A tryptophan on a helix of the target, a DUF7079 domain-containing protein from Alphaproteobacteria, marks a largely hydrophobic site bordered by an arginine and a glutamate. An 89-residue minibinder faces this site with its first and third helices.

Target sequence: MDAAEIARQMPVWLAMGELFLDTELDAADHGRIRRVLAESGYDEAVLHEILRREVTPGFGPNLFAVAGAWGCRNEEDARRLLRPVIAGTGFGWMGWLVWRLLRREVEADWRRINPFGVAAS

Starting binder: SEKEELVSIANAFGDIVLQWVRQRIKKVVSSPKLINEGYEKLAKILQPYLEKIASTKLEKVYKIFEEAFDEIMEELEKVKKELAKKENN

The predicted pose of the binder on its target:
């Protein structure tokens, strides 16, 4: 992944990364994330794949840590947690496992932040 | 070696699944004794799968993951209900 694509995806990574912090998000937070995604230039399918295949396996393991969450708080954190995406190596079996463990909660969050879906109640 | 990689995979898979299991149990009960009881039940169920991962081939690991995860998910729901009833007595 080159520097231009990293710069294009970074706002999406930071916004989606908020879903994996030790902080409860309210409707205003979800609305702000939704607007970032709407303005990203990515279509619905690509945004969903970024969440499922990049953000969830990269940021999701922080939710399993016994000691506090190490969620994504800045661009440096996002680069570190998503190194397998940037390097093109992928997350392997670990990514599969993280997705299976978190899939239900992540899909619920997706429905709240998806800028192309029917407005959430 | 492949054997060393499989042992590493088994250990990591076991650790992550059981940490996740513990977090899910904590959402339904607060008693440390009951949390550990549930954890130990799921750990016993997972153990044969970890041994199978450690003794198989890399191309077969995902199938074992699927089998282990399917059983753990089913048993976790049963254990969560059982522990919640015990805590409410």
């Amino acid at each position: 992944m080159d520097a231009a694509e990293i710069a294009r995806q970074m706002p999406v990574w930071l916004a989606m990364g908020e879903l994996f912090l030790d902080t409860e998000l309210d409707a205003a937070d979800h609305g702000r994330i939704r607007r970032v995604l709407a303005e990203s230039g990515y279509d619905e399918a690509v945004l969903h794949e970024i969440l499922r295949r990049e953000v969830t396996p990269g940021f999701g393991p922080n939710l399993f840590a016994v000691a506090g969450a190490w969620g994504c708080r800045n661009e440096e954190d996002a680069r570190r947690l998503l190194r397998p995406v940037i390097a093109g190596t992928g997350f392997g079996w670990m990514g599969w496992l993280v997705w299976r463990l978190l899939r239900r909660e992540v899909e619920a969050d997706w429905r709240r932040i998806n800028p192309f879906g029917v407005a959430a109640s | 070696s492949e054997k060393e990689e499989l042992v590493s995979i088994a250990n990591a898979f076991g650790d992550i699944v059981l940490q996740w299991v513990r977090q899910r149990i904590k959402k339904v009960v607060s008693s440390p004794k009951l949390i550990n009881e549930g954890y130990e039940k799921l750990a016993k169920i997972l153990q044969p799968y970890l041994e199978k991962i450690a003794s198989t081939k890399l191309e077969k690991v995902y199938k074992i993951f699927e089998e282990a995860f399917d059983e753990i998910m089913e048993e976790l729901e049963k254990v969560k209900k059982e522990l919640a009833k015990k805590e409410n007595n």

Nothing here is measured in a lab: every structure and outcome is a computed prediction. Each variant changes the current lead, initially the starting binder, and is carried forward only if it ranks higher.

## Variant 1

Problem: Is A12→D/E66→R expected to increase affinity for the target?

Solution: No, a decrease is expected, and the binder cannot be placed reliably. Originally, A12 touches target W93, while E66 hydrogen-bonds to target W96 and pairs with target R100. Burying aspartate or bringing two arginines together could be responsible.

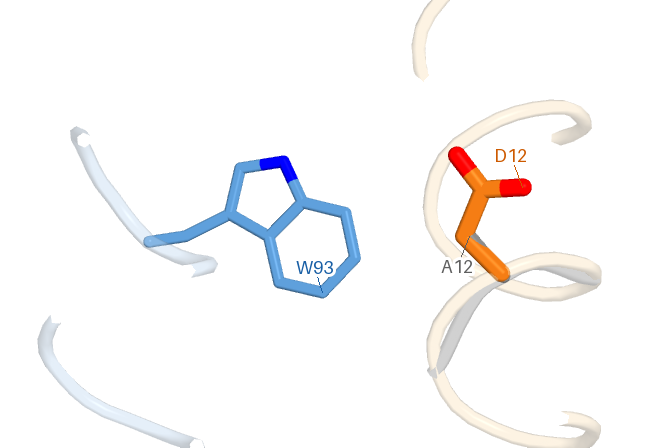
A12→D beside target W93, laid onto the earlier pose, with the old side chain gray, the new orange and target residues blue. Here and below, any dashes link polar atoms that lie close in one sampled model; some don't hold up in repeat predictions, and the text doesn't count them.

## Variant 2

Problem: F65→I: keep or toss?

Solution: Toss; predicted binding worsens, leaving the pose uncertain. On helix 3, F65 lies against target W93 and W96, which isoleucine may be too small to span.

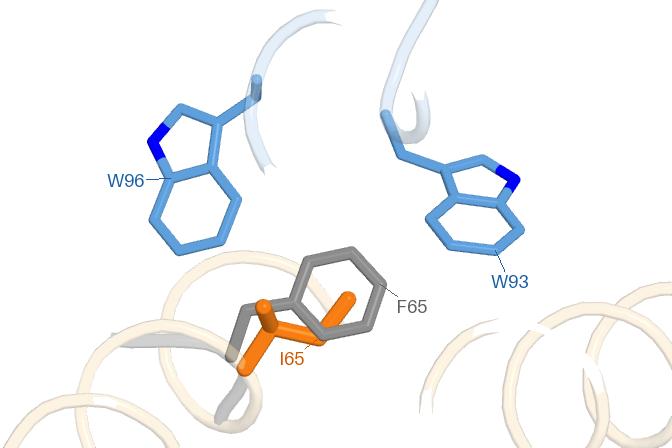
F65→I, laid onto the earlier pose, near target W93 and W96.

## Variant 3

Problem: Does F13→E outperform the current lead?

Solution: No, it is predicted to bind far worse. On helix 1, F13 rests on target L97. No dependable pose emerges with glutamate, probably because burying a charge there is costly.

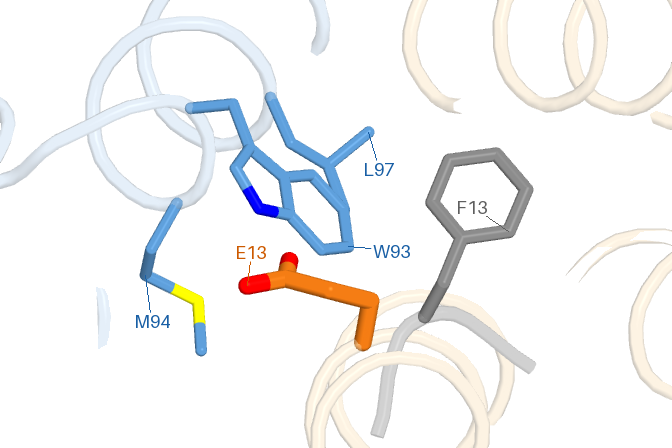
F13→E with target W93, M94 and L97.

## Variant 4

Problem: Is Y62→F expected to raise affinity?

Solution: No, little difference is expected. The helix 3 ring still meets target W93 and W96, and the lost hydrogen bond from its hydroxyl to the W93 backbone appears dispensable.

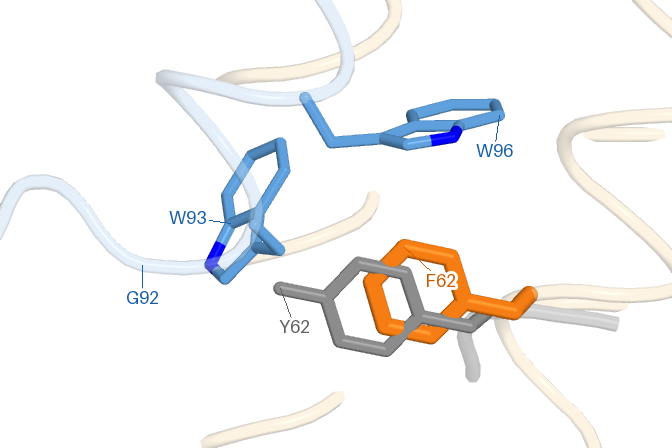
Y62→F with target G92, W93 and W96.

## Variant 5

Problem: Q23→Y/Y62→M: keep or toss?

Solution: Keep; predicted binding improves, making this the current lead. Q23 on helix 1 has no stable partner, whereas tyrosine reaches target L63 and F64 and hydrogen-bonds to target E105. M62 retains only target W96, and binder R24 loses its salt bridge to E105. The new tyrosine plausibly outweighs these losses, though neither change is tested alone.

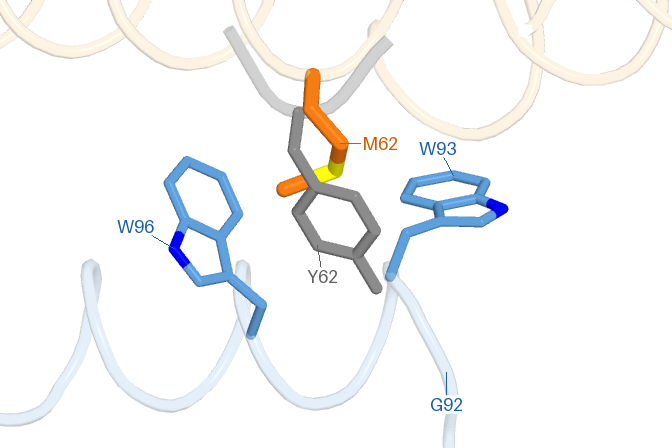
Y62→M with target G92, W93 and W96.

## Variant 6

Problem: Does F13→K outperform the current lead?

Solution: No, modelled binding is far worse, with no reliable placement. The lead's F13 touches target W93 and L97. Both charges fare badly here, suggesting a need for hydrophobic character.

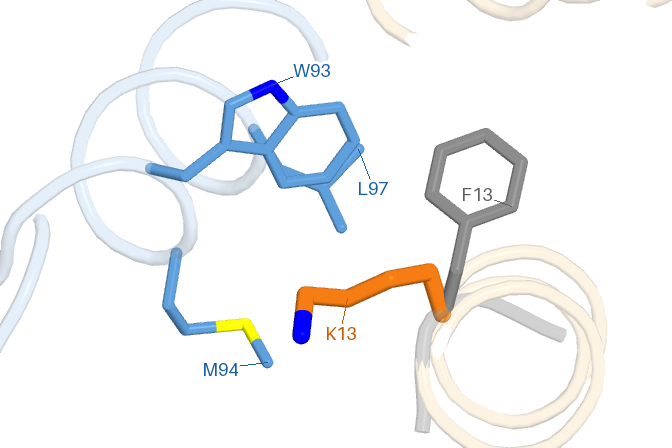
F13→K with target W93, M94 and L97.

## Variant 7

Problem: Is Q19→G expected to increase affinity?

Solution: Yes, an increase is expected, and G19 joins the current lead. Glutamine on helix 1 presses against target F64, which glycine only grazes. Removing the side chain may let that ring settle among neighboring binder residues.

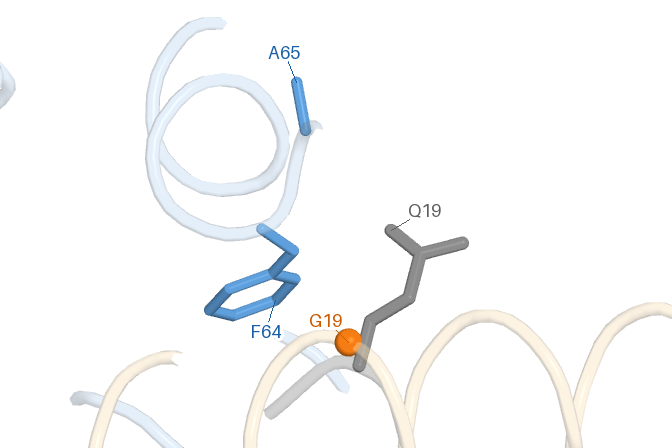
Q19→G with target F64 and A65.

## Variant 8

Problem: F69→V: keep or toss?

Solution: Keep; computed binding improves, so V69 is carried forward. F69 on helix 3 contacts target R100 and L101. Valine touches only R100, which binder M73 now also reaches. The smaller residue perhaps allows a closer fit.

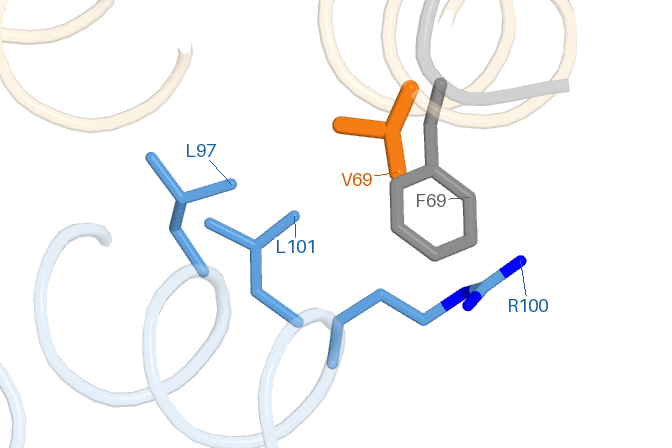
F69→V with target L97, R100 and L101.

## Variant 9

Problem: Does I16→Y outperform the current lead?

Solution: No, predicted binding is on par. I16 on helix 1 sits among target F64, M94 and L97. Tyrosine adds target P61 and V98, but binder Y23 loses F64, possibly cancelling the gain.

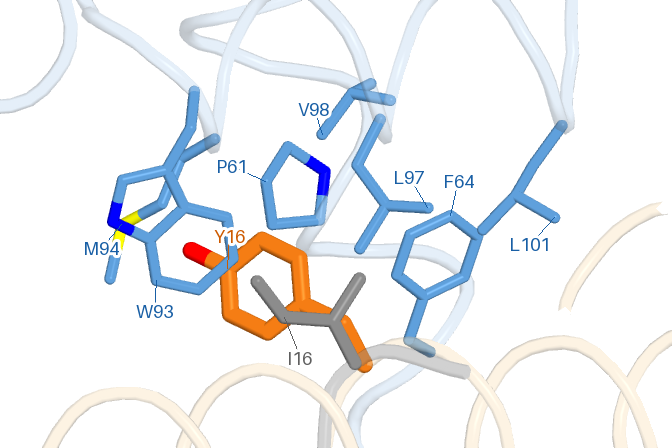
I16→Y with target P61, F64, M94, L97 and V98.

## Variant 10

Problem: Is G19→I expected to strengthen binding?

Solution: No, weaker binding is expected. Isoleucine engages target F64, but binder I16 loses that ring and binder M73 loses target R100. Bulk at position 19 seems to disturb the surrounding packing.

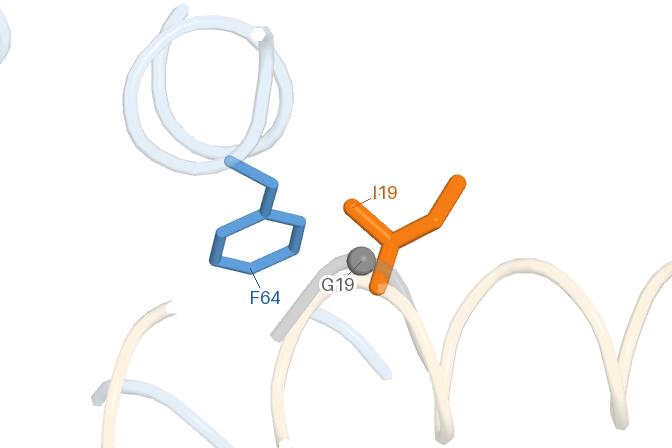
G19→I with target F64.

## Variant 11

Problem: W20→F: keep or toss?

Solution: Either; predicted binding is similar, so W20 stays. Phenylalanine preserves this helix 1 position's contacts with target F64 and L101 and adds L102, but cannot hydrogen-bond to the L101 backbone. Binder R24 regains target E105 while binder M73 loses target R100. These trades apparently balance.

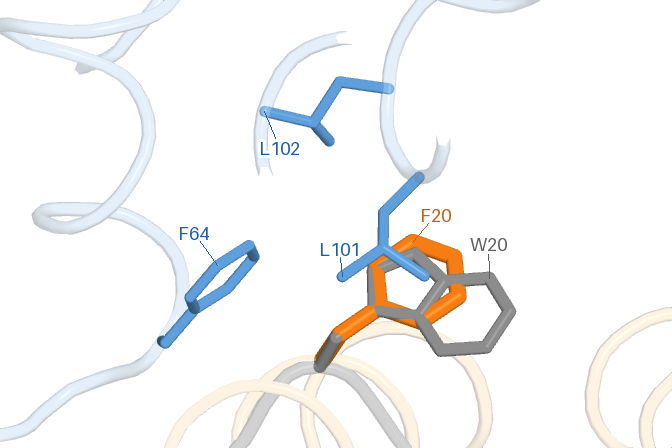
W20→F with target F64, L101 and L102.

## Variant 12

Problem: Does A12→G outperform the current lead?

Solution: No, modelled binding is about level. Without alanine's methyl group, this helix 1 position only brushes target W93, so that contact probably contributes little.

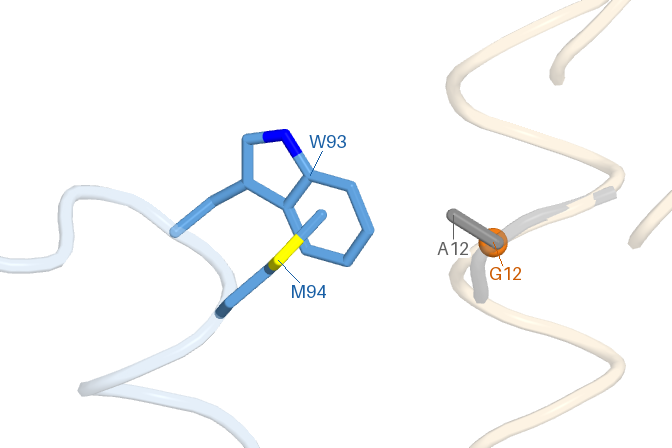
A12→G with target W93 and M94.

## Variant 13

Problem: Is M62→R/F65→V expected to raise affinity?

Solution: No, a drop is expected. Arginine gives up methionine's contact with target W96, valine keeps W96 but loses target W93, and binder V17 parts from target L97. The result echoes F65→I and suggests the ring matters, although the arginine may share the blame.

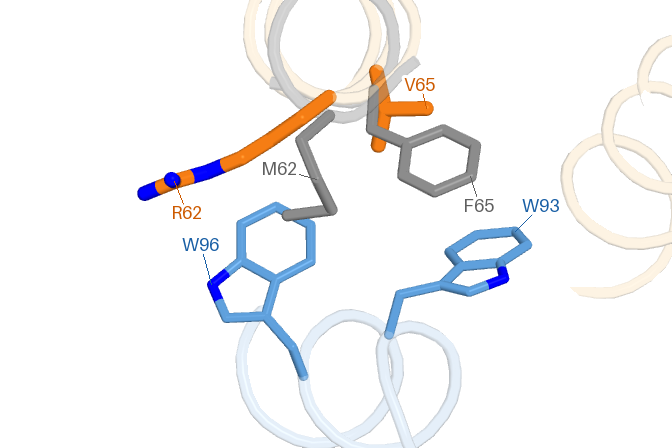
M62→R/F65→V with target W93 and W96.

## Variant 14

Problem: G19→Y/Y23→H: keep or toss?

Solution: Toss; predicted binding worsens. Histidine still meets target L63 and F64, but its hydrogen bond goes to the L63 backbone instead of target E105, which pairs with binder R24. Y19 leans on F64, and again binder I16 loses F64 and binder M73 loses target R100. This resembles G19→I, though the two changes cannot be separated here.

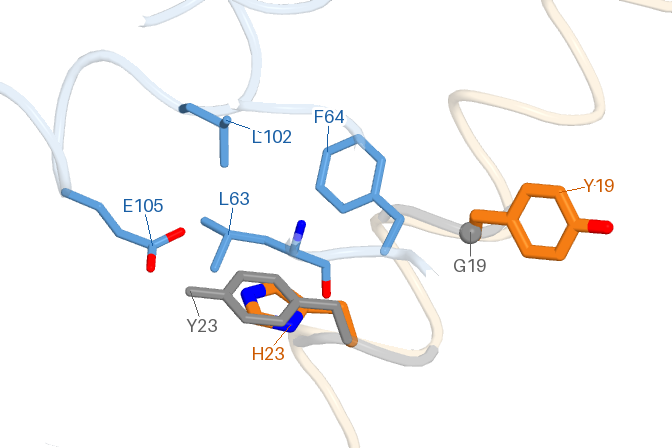
G19→Y/Y23→H with target L63, F64, L102 and E105.

## Variant 15

Problem: Does A12→W outperform the current lead?

Solution: No, it is predicted to underperform. Tryptophan reaches target M94 as well as W93, and binder M62 gains W93, but binder F13 loses it. A large residue here may crowd out better packing.

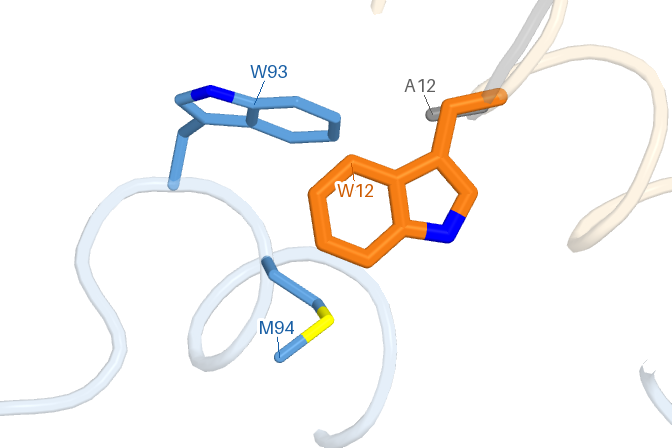
A12→W with target W93 and M94.

## Variant 16

Problem: Is M62→G expected to increase affinity?

Solution: No, about the same affinity is expected. Methionine's contact with target W96 disappears and nothing lasting replaces it, implying that position 62 bears little of the load.

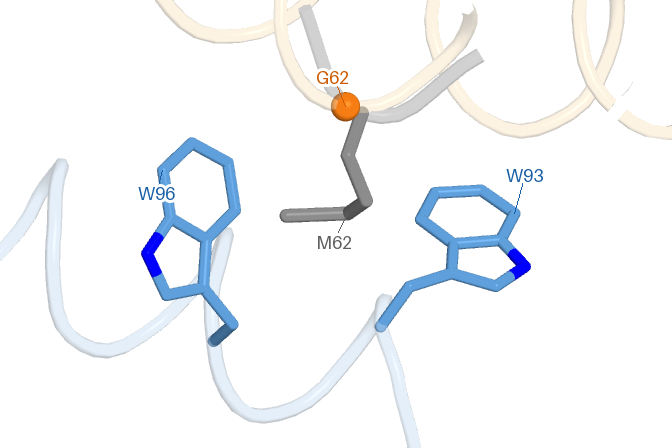
M62→G with target W93 and W96.

## Variant 17

Problem: E66→R: keep or toss?

Solution: Either; computed binding hardly moves, so E66 stays. Both side chains lie against target W96, although binder K27 loses its salt bridge to target E105 in the variant. This tolerance points to A12→D as the likelier liability in variant 1, though the lead has since changed.

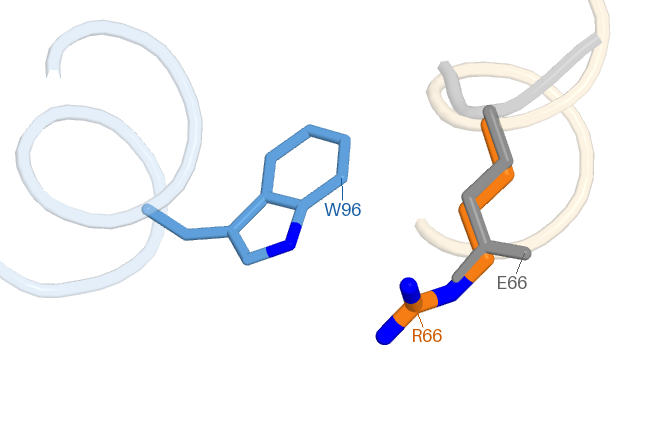
E66→R with target W96.

## Variant 18

Problem: Does I16→V/V17→I outperform the current lead?

Solution: No, predicted binding is comparable. Position 16 still touches target F64, M94 and L97, and position 17 still touches L97. Binder V69 gains target W96 as binder M73 loses target R100. Similar branched side chains seem to fill this space equally well.

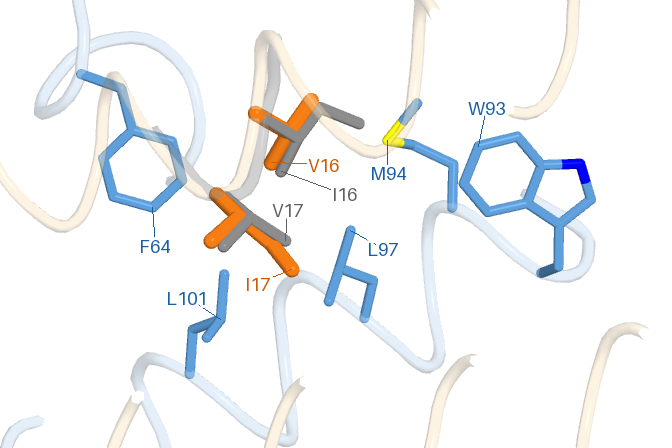
I16→V/V17→I with target F64, M94 and L97.

## Variant 19

Problem: Is E66→L expected to strengthen binding?

Solution: No, it is expected to stay much the same. Leucine rests against target W96 as glutamate does, suggesting that this contact does not depend on charge.

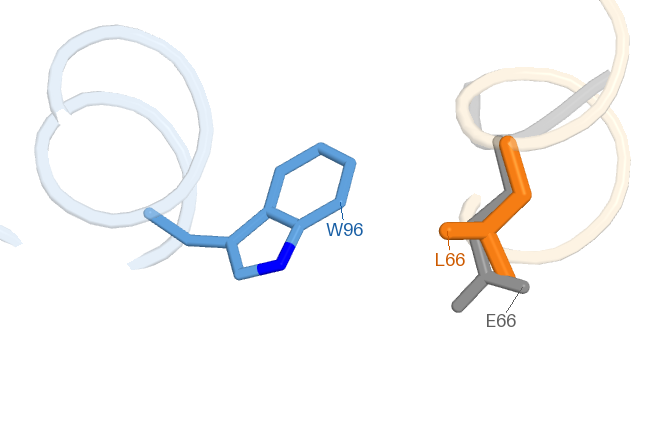
E66→L with target W96.

## What the target wants

The best design is variant 8, which carries Q19→G/Q23→Y/Y62→M/F69→V. It ranks far above the start, and its interface is predicted with confidence.

Final binder: SEKEELVSIANAFGDIVLGWVRYRIKKVVSSPKLINEGYEKLAKILQPYLEKIASTKLEKVMKIFEEAVDEIMEELEKVKKELAKKENN

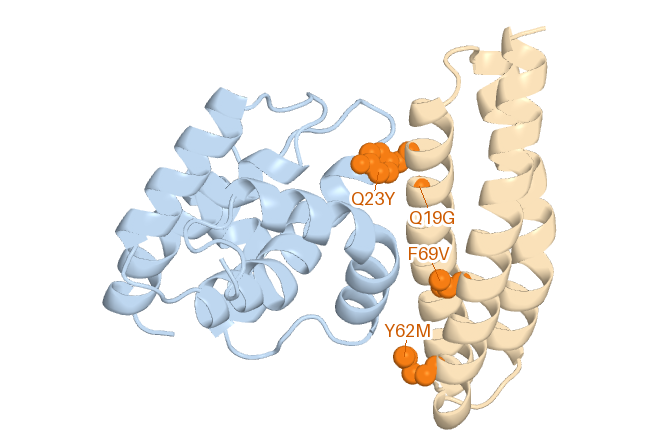
The final complex, with the target pale blue, the binder pale orange and side chains that differ from the start as orange spheres.

The predictions favor a hydrophobic center, with binder F13 against target W93 and L97, and binder F65 across target W93 and W96. Nonpolar residues at binder positions 16 and 17 and an aromatic ring at 20 extend the packing toward target F64 and L101. At the edges, the favored design sets binder Y23 against target L63, F64 and E105, with salt bridges from binder K27 to target E105 and from binder D70 to target R100.

Elsewhere the predictions favor small side chains on the binder: alanine or glycine at 12, glycine at 19, and valine over phenylalanine at 69. Positions 62 and 66 tolerate varied chemistry. The changes to avoid, on these predictions, are a charge at 13, bulk at 12 or 19, and loss of the ring at 65.